Substitutions in an antibody Fv directed at competence protein ComEA

The target is bacterial competence protein ComEA: MSTHLSVRRAVQVLICSLLPASVWAGPVDINSADAATIAKELQGIGLSKAQDIVEYREKNGAFKSADELRKIKGIGAKTLERNRVNIRMDSATAGARKGG

The starting Fv has heavy (HC) and light (LC) chains, each numbered sequentially: VH: QVQLVQSGAEVKKPGSSVKVSCKASGGNFDDYIIGWVRQAPGQGLEWVGSVLAFLDEANYARKFQGRVTITADKSSNIAYMELTSLRFEDTAVYYCARNPDGDDDDDEEVPLGGMDVWGQGTTVTVSS VL: QSALTQPPSASGSPGQSVTISCTGTYNDFGPYKDVSWYQQHAGKVPKLMIFEDSKRPSGVPDRFSGSKSGNTASLTVSGLQAEDEADYYCSSQDNISFYFVFGGGTKLTVL

A model of the two together, with the target as the first chain:
Amino acid sequence: MSTHLSVRRAVQVLICSLLPASVWAGPVDINSADAATIAKELQGIGLSKAQDIVEYREKNGAFKSADELRKIKGIGAKTLERNRVNIRMDSATAGARKGG
Amino acid sequence: QVQLVQSGAEVKKPGSSVKVSCKASGGNFDDYIIGWVRQAPGQGLEWVGSVLAFLDEANYARKFQGRVTITADKSSNIAYMELTSLRFEDTAVYYCARNPDGDDDDDEEVPLGGMDVWGQGTTVTVSS
Amino acid sequence: QSALTQPPSASGSPGQSVTISCTGTYNDFGPYKDVSWYQQHAGKVPKLMIFEDSKRPSGVPDRFSGSKSGNTASLTVSGLQAEDEADYYCSSQDNISFYFVFGGGTKLTVL
């Protein structure tokens, strides 16, 4: 369990402390999920970064690849690789920018 | 330790183009945004544009939109800035600078959100 | 496309404190914007002094401090020394689009 700027889900993980946090990390569609869901499902991405992800897609349209998360300040290669298997982009809709 | 080394000075005629290179050594080029900043003689700093090296995707100041192209070549660790339709007022020193783009929980104290390493500058002179 | 507004000059005597202001709009200083400050001695390349509004890179003395409140950022140089004589630029960076804007610069003179 990494103790980053915010570790809100640590309470859930600590109560289930014999289980890895990744047991509950599941796929999330970064083009449609809300910030709370993104923060819950992606490791090392707290509510603030998850809000940045939602803001990005509302301003710029849907993410076209997981690699575009690198456009969010503080999401670097290590965080991206940790989460890659849980990142989905099944929705073409991303906020208000493009009606696609 | 990261270093940025730029190509040499250029003398250009109005209406022509210039392409300045910025070679990075040290660090992880894929973790950089490379910014381009110019400074006309006796004037202040002016942002021209930046490229996210990982994706080779650029953003430009509105003043330069349509005349500038900024790219990054990850295989060589070189960023480029090309400015076209040169005018006398484009005479300036052109800097490249690293803006780190990594994890905010990295153990290294890399200043995310700042241009922390600067190239030596490339003087571009536009004269007839 | 807005430039940040800085006073064109500032001055102080050795040992004094000087504050340089940097004024922008909400778009320049809102929640997704970080302020940085750069020092440039004559004939030299700029040096990062403050990032993320108030943080100092390694090697920058703690007599340099930054703050942001509303649409104004400030750089304070305390214990002013002769080598602090330089031009100072603020900038704002958009954390989502990596768009930058610089202030016009302030020439700091040490009397």

All structures and outcomes here come from computational predictions of the interface, not from measurement.

In round 1, scoring of HC D31H with LC N95D places the variant below its parent, the starting design, in predicted binding. HC D31 forms a salt bridge with target R70 that histidine cannot replace, while LC N95 rests against target K73. The variant has no reliable pose, so the lost bridge is only a plausible cause.

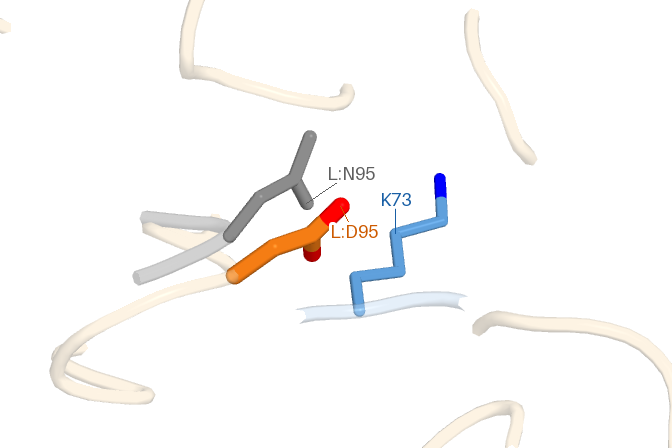
LC N95D beside target K73, overlaid on the parent's pose, with the old side chain gray, the new one orange and target residues blue. These views use one predicted model apiece and draw its polar contacts as dashes; a bond that most other predictions lack is treated as absent in the text.

When HC L55T, A58T and P111A are introduced in round 2, predicted binding is weakened. Only HC L55 has steady contacts in the parent, with target E68 and K71. Threonine may be too short to cover those side chains, though the new complex is too uncertain to tell.

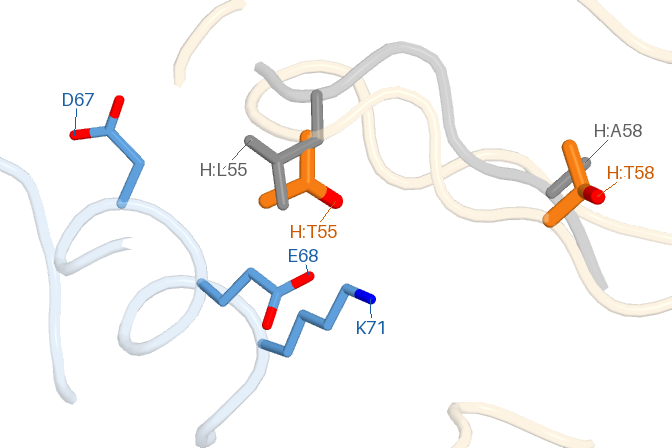
HC L55T and A58T on the parent's pose, near target D67, E68 and K71.

Assuming the binder acquires HC L52M and LC Q93Y in round 3, the complex is expected to be more stable. Methionine lies against target K71 as leucine did, and LC 93 has no steady contact before or after. Elsewhere, HC F54 gains target K71, LC I96 gains target K59, and a salt bridge to target R70 passes from HC D101 to HC D30. The benefit may be indirect and cannot be assigned to either substitution. Both are carried forward.

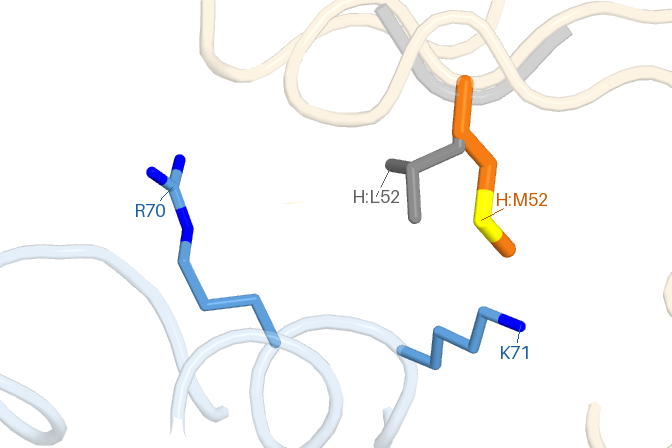
HC L52M with target R70 and K71.

In round 4, the modelled complex bearing HC D30Y, HC E57D and LC D34Y is likely much looser than the parent's. The original acids pair with target R70, K71 and K73, respectively. No dependable pose emerges, but removing two charges and shortening the third side chain probably leaves this basic patch poorly matched.

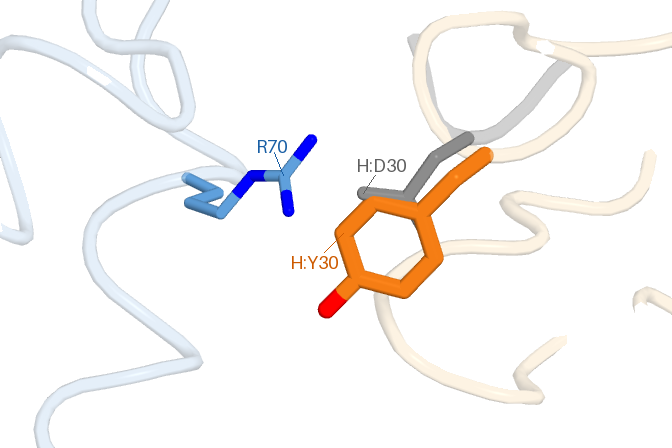
HC D30Y on the parent's pose, beside target R70.

According to the prediction for round 5, HC D103E with D106G makes the binder far worse at holding the target. HC D103 hydrogen-bonds to the backbone of target G76, K78 and T79 and to the T79 side chain, at the start of a helix, a natural site for a carboxylate. HC D106 pairs with target K78, which glycine cannot do. Without a trustworthy pose or a single substitution, the two effects cannot be separated.

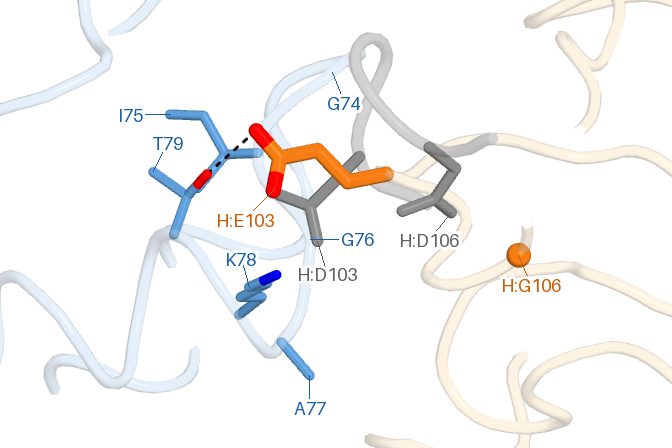
HC D103E and D106G beside target residues G74 through T79.

The round 6 variant, HC A53L with LC N95K, is predicted to be a weaker binder than the parent. HC 53 makes no steady contact in either form. LC K95 still touches target K73 but brings a like charge close to it, so repulsion is a reasonable inference. HC D30 also loses its hold on target R70.

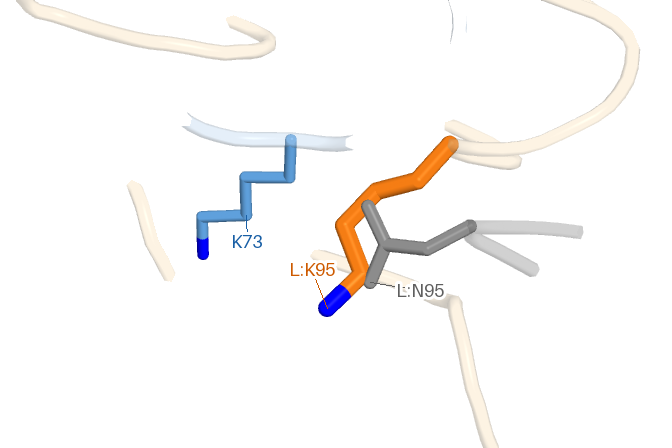
LC N95K with target K73.

Scoring of HC D106L, LC Y32N and LC I96E in round 7 puts predicted binding below the parent's. HC L106 touches target K78 without the former salt bridge, and LC N32 loses the tyrosine's contacts with target D52 and E55. LC E96 gains a bridge to target K59 but gives up isoleucine's contacts across target E55, Y56, K59 and N60. One new ion pair apparently does not repay these losses.

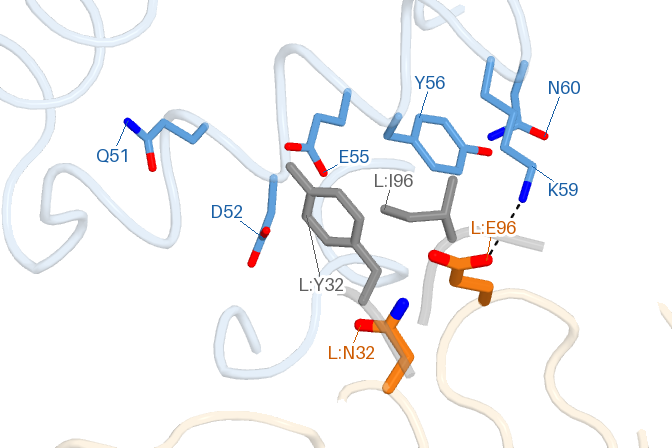
LC I96E and Y32N with target D52, E55, Y56, K59 and N60.

When HC M52V and LC F98M enter the parent in round 8, computed binding is greatly weakened. Both original residues lie against target K71, and LC F98 also meets target Y56. A shorter side chain and a missing ring could loosen this cluster, although the variant cannot be placed with confidence.

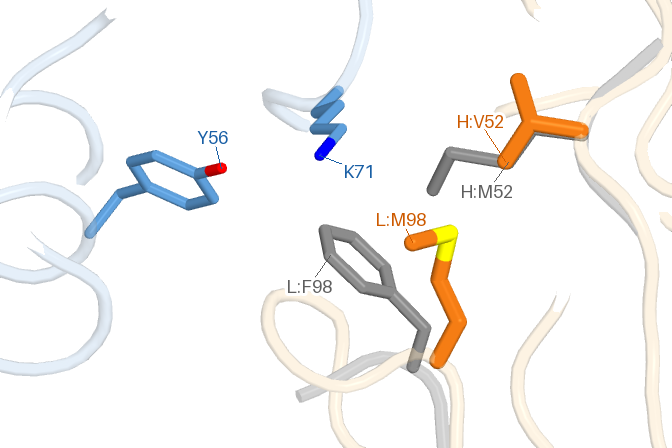
LC F98M and HC M52V on the parent's pose, with target Y56 and K71.

Should the binder acquire HC G102Y, HC D103N and LC Y32M, as in round 9, the complex is expected to be far less stable. HC G102 grazes target G74 to G76, where tyrosine may not fit. The other substitutions remove the charge near target T79 and the ring against target D52 and E55. The new pose is unresolved, so these explanations are tentative.

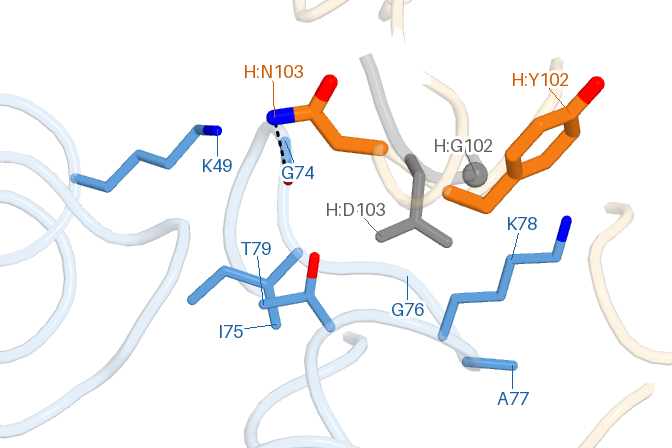
HC D103N and G102Y with target K49 and G74 through T79.

The predicted complex of round 10, bearing HC F54L, HC D104L and LC I96L, is likely much looser than the parent's. HC F54 covers target R70 and K71, HC D104 engages target K49 and G74, and LC I96 lies along the helix around target Y56. Leucine removes a ring, a charge and a particular branching, and the uncertain structure does not show which matters.

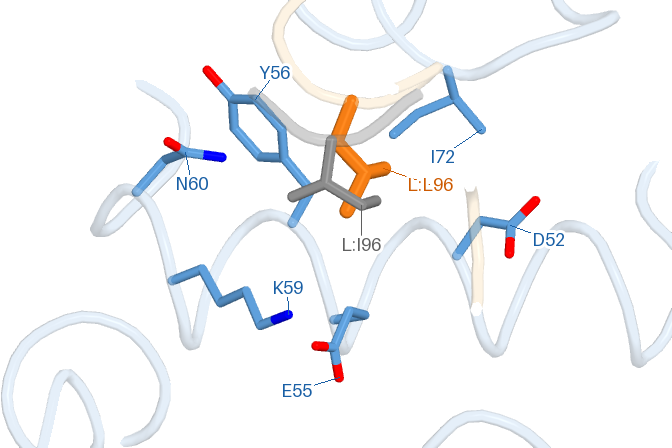
LC I96L on the parent's pose, with target E55, Y56, K59 and N60.

The prediction for round 11 is that HC D104S, HC D106N and LC D34F make the binder far worse at holding the target. The parent's aspartates form salt bridges with target K49, K78 and K73, respectively. No pose is convincing, but neutralizing all three at once probably sacrifices too much attraction.

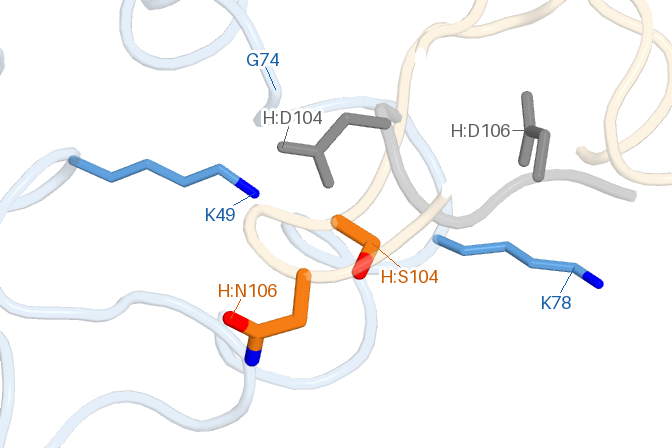
HC D104S and D106N with target K49, G74 and K78.

The HC I33S, L55M and N99E variant of round 12 is computed to be a stronger binder than the parent. HC E99 forms a salt bridge with target K73 where asparagine had no steady contact, while LC D34 loses its own bridge to that lysine. HC S33 newly brushes target K73, and HC M55 keeps target K71 but leaves E68. HC D101 and L112 gain contacts with target G74, and HC E57 no longer sits close to the like-charged target E68. A better setting for the target's K73 loop may explain the gain, though no substitution is isolated. All three join the parent.

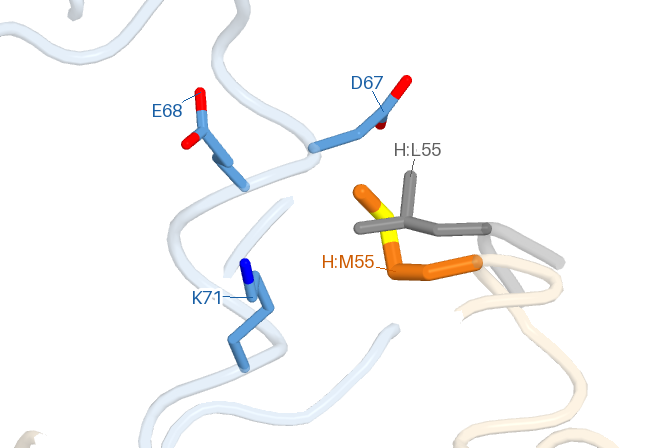
HC L55M with target D67, E68 and K71.

In round 13, scoring places HC S33D, D104F and G113A far below the parent in predicted binding. HC S33 and G113 only skim target K73, and HC D104 now only skims target G44, T79 and R82. These faint contacts do not explain the loss, and the variant has no reliable pose.

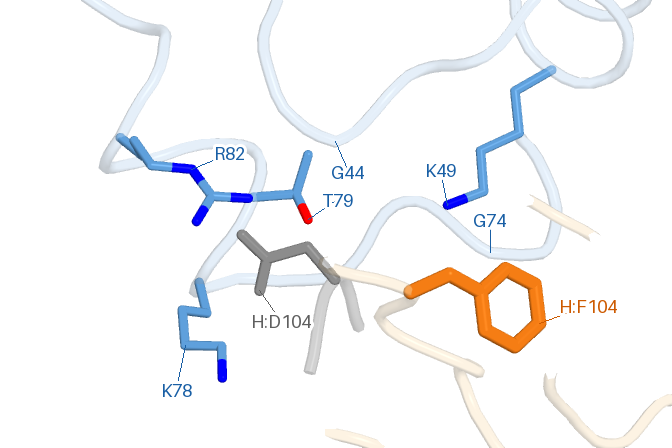
HC D104F with target G44, K49, K78, T79 and R82.

When HC M52P and F54Y are introduced in round 14, modelled binding is sharply weakened. In the parent, both residues meet target K71, and HC F54 also meets target R70. Proline may distort CDR-H2, and the added hydroxyl may fit poorly, but the new arrangement is too uncertain to confirm either.

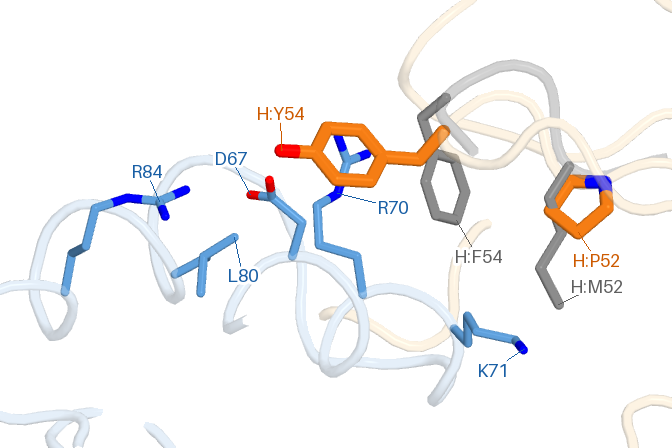
HC F54Y and M52P on the parent's pose, with target D67, R70 and K71.

Assuming the binder takes on HC D31T, D103R and D104W in round 15, the complex is predicted to be far less stable. HC 31 and 104 make only glancing contacts before and after. HC R103 loses the aspartate's hydrogen bonds to target K78 and T79, and a positive charge probably suits that helix end poorly. HC D105 takes up contacts there, but the bridge from HC E99 to target K73 disappears.

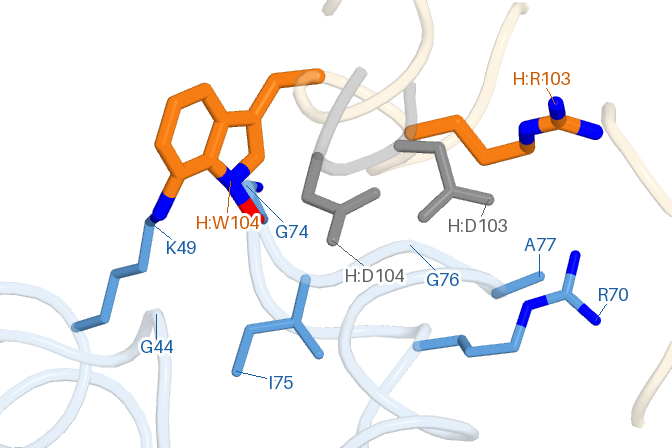
HC D103R and D104W with target R70 and G74 through A77, the parent overlaid on the variant's pose.

In round 16, the modelled complex with HC F54Y, D104Q and L112G is likely looser than the parent's. HC Y54 keeps target R70 but loses K71, and HC 104 stays marginal. HC G112 gives up leucine's packing against target K73 and G74, and the HC E99 bridge is lost, suggesting that leucine helps seat this loop.

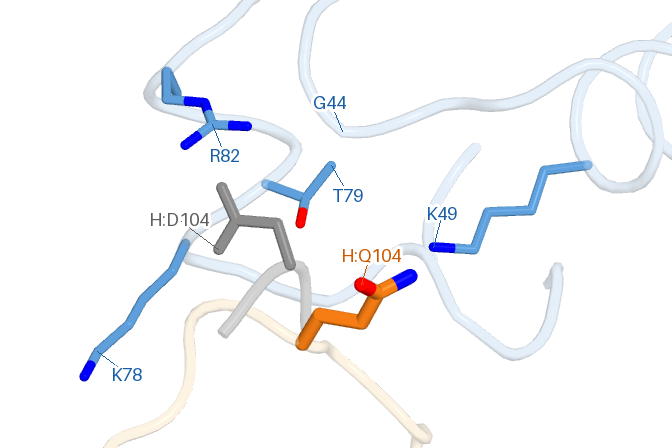
HC D104Q with target G44, K49, K78, T79 and R82.

According to the prediction for round 17, HC P100D with LC Y93H makes the binder worse at holding the target. HC P100 grazes target K73 and LC Y93 now rests against it, whereas neither replacement makes steady contact. The lysine pairs with LC D34 and E52 instead of HC E99, and contacts with target G74 are lost. The larger ring or the rigid proline may support the parent's arrangement.

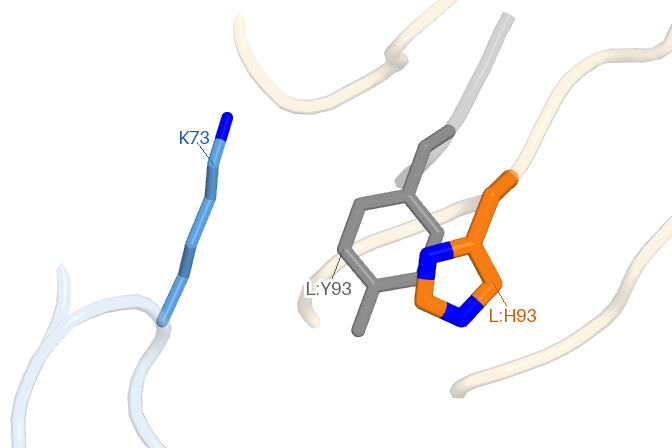
LC Y93H with target K73.

The HC D30N, HC D103E and LC Y93W variant of round 18 is predicted to be a stronger binder than the parent. HC N30 retains the backbone hydrogen bond to target R70, which needs no side-chain charge, and LC W93 offers target K73 a broader ring. HC E103 loses the aspartate's hydrogen bonds and only brushes target G74 and T79. Meanwhile, HC M52 gains packing and HC D101 a salt bridge at target R70. Gains around target R70 to K73 may outweigh the losses, though individual shares are unknown. All three substitutions are kept.

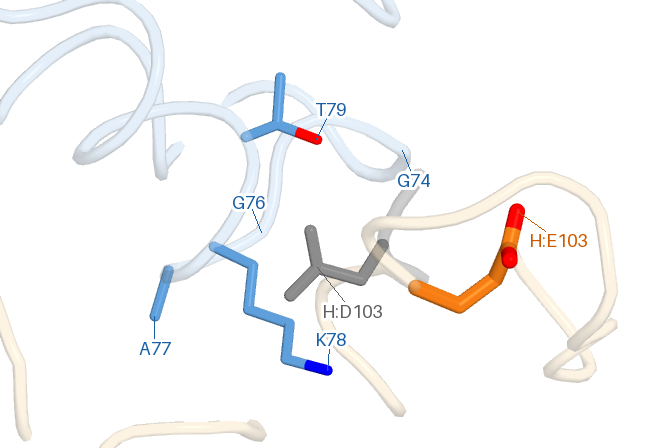
HC D103E with target G74, G76, A77, K78 and T79.

The best design carries HC D30N, I33S, L52M, L55M, N99E and D103E with LC Q93W, and is predicted to bind far better than the start: VH: QVQLVQSGAEVKKPGSSVKVSCKASGGNFNDYSIGWVRQAPGQGLEWVGSVMAFMDEANYARKFQGRVTITADKSSNIAYMELTSLRFEDTAVYYCAREPDGEDDDDEEVPLGGMDVWGQGTTVTVSS VL: QSALTQPPSASGSPGQSVTISCTGTYNDFGPYKDVSWYQQHAGKVPKLMIFEDSKRPSGVPDRFSGSKSGNTASLTVSGLQAEDEADYYCSSWDNISFYFVFGGGTKLTVL

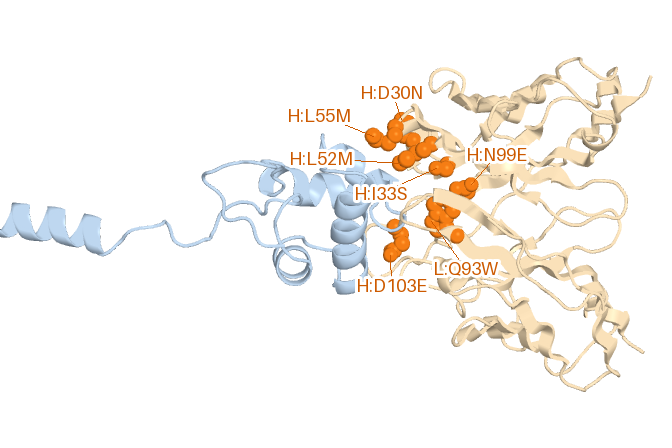
The final complex, with the target pale blue, the binder pale orange and side chains that differ from the start as orange spheres.

The predictions favor a binder that meets target R70, K71 and K73 with both charge and packing. Acids at HC 101, 57 and 99 pair with these residues, respectively. Methionines at HC 52 and 55, phenylalanines at HC 54 and LC 98, leucine at HC 112 and a large aromatic at LC 93 supply nonpolar surface around them. Along the target helix from D52 to N60, the favored set is tyrosine at LC 32, neutral asparagine at LC 95 and isoleucine at LC 96.

The predictions also favor keeping HC 103, 104 and 106 acidic, although the exact hydrogen bonds of HC D103 are dispensable. They disfavor removing several acids together, placing positive charge beside target K73 or K78, and shrinking the side chains around target K71 and K73. Since every round combines substitutions, each preference at a single position remains an inference.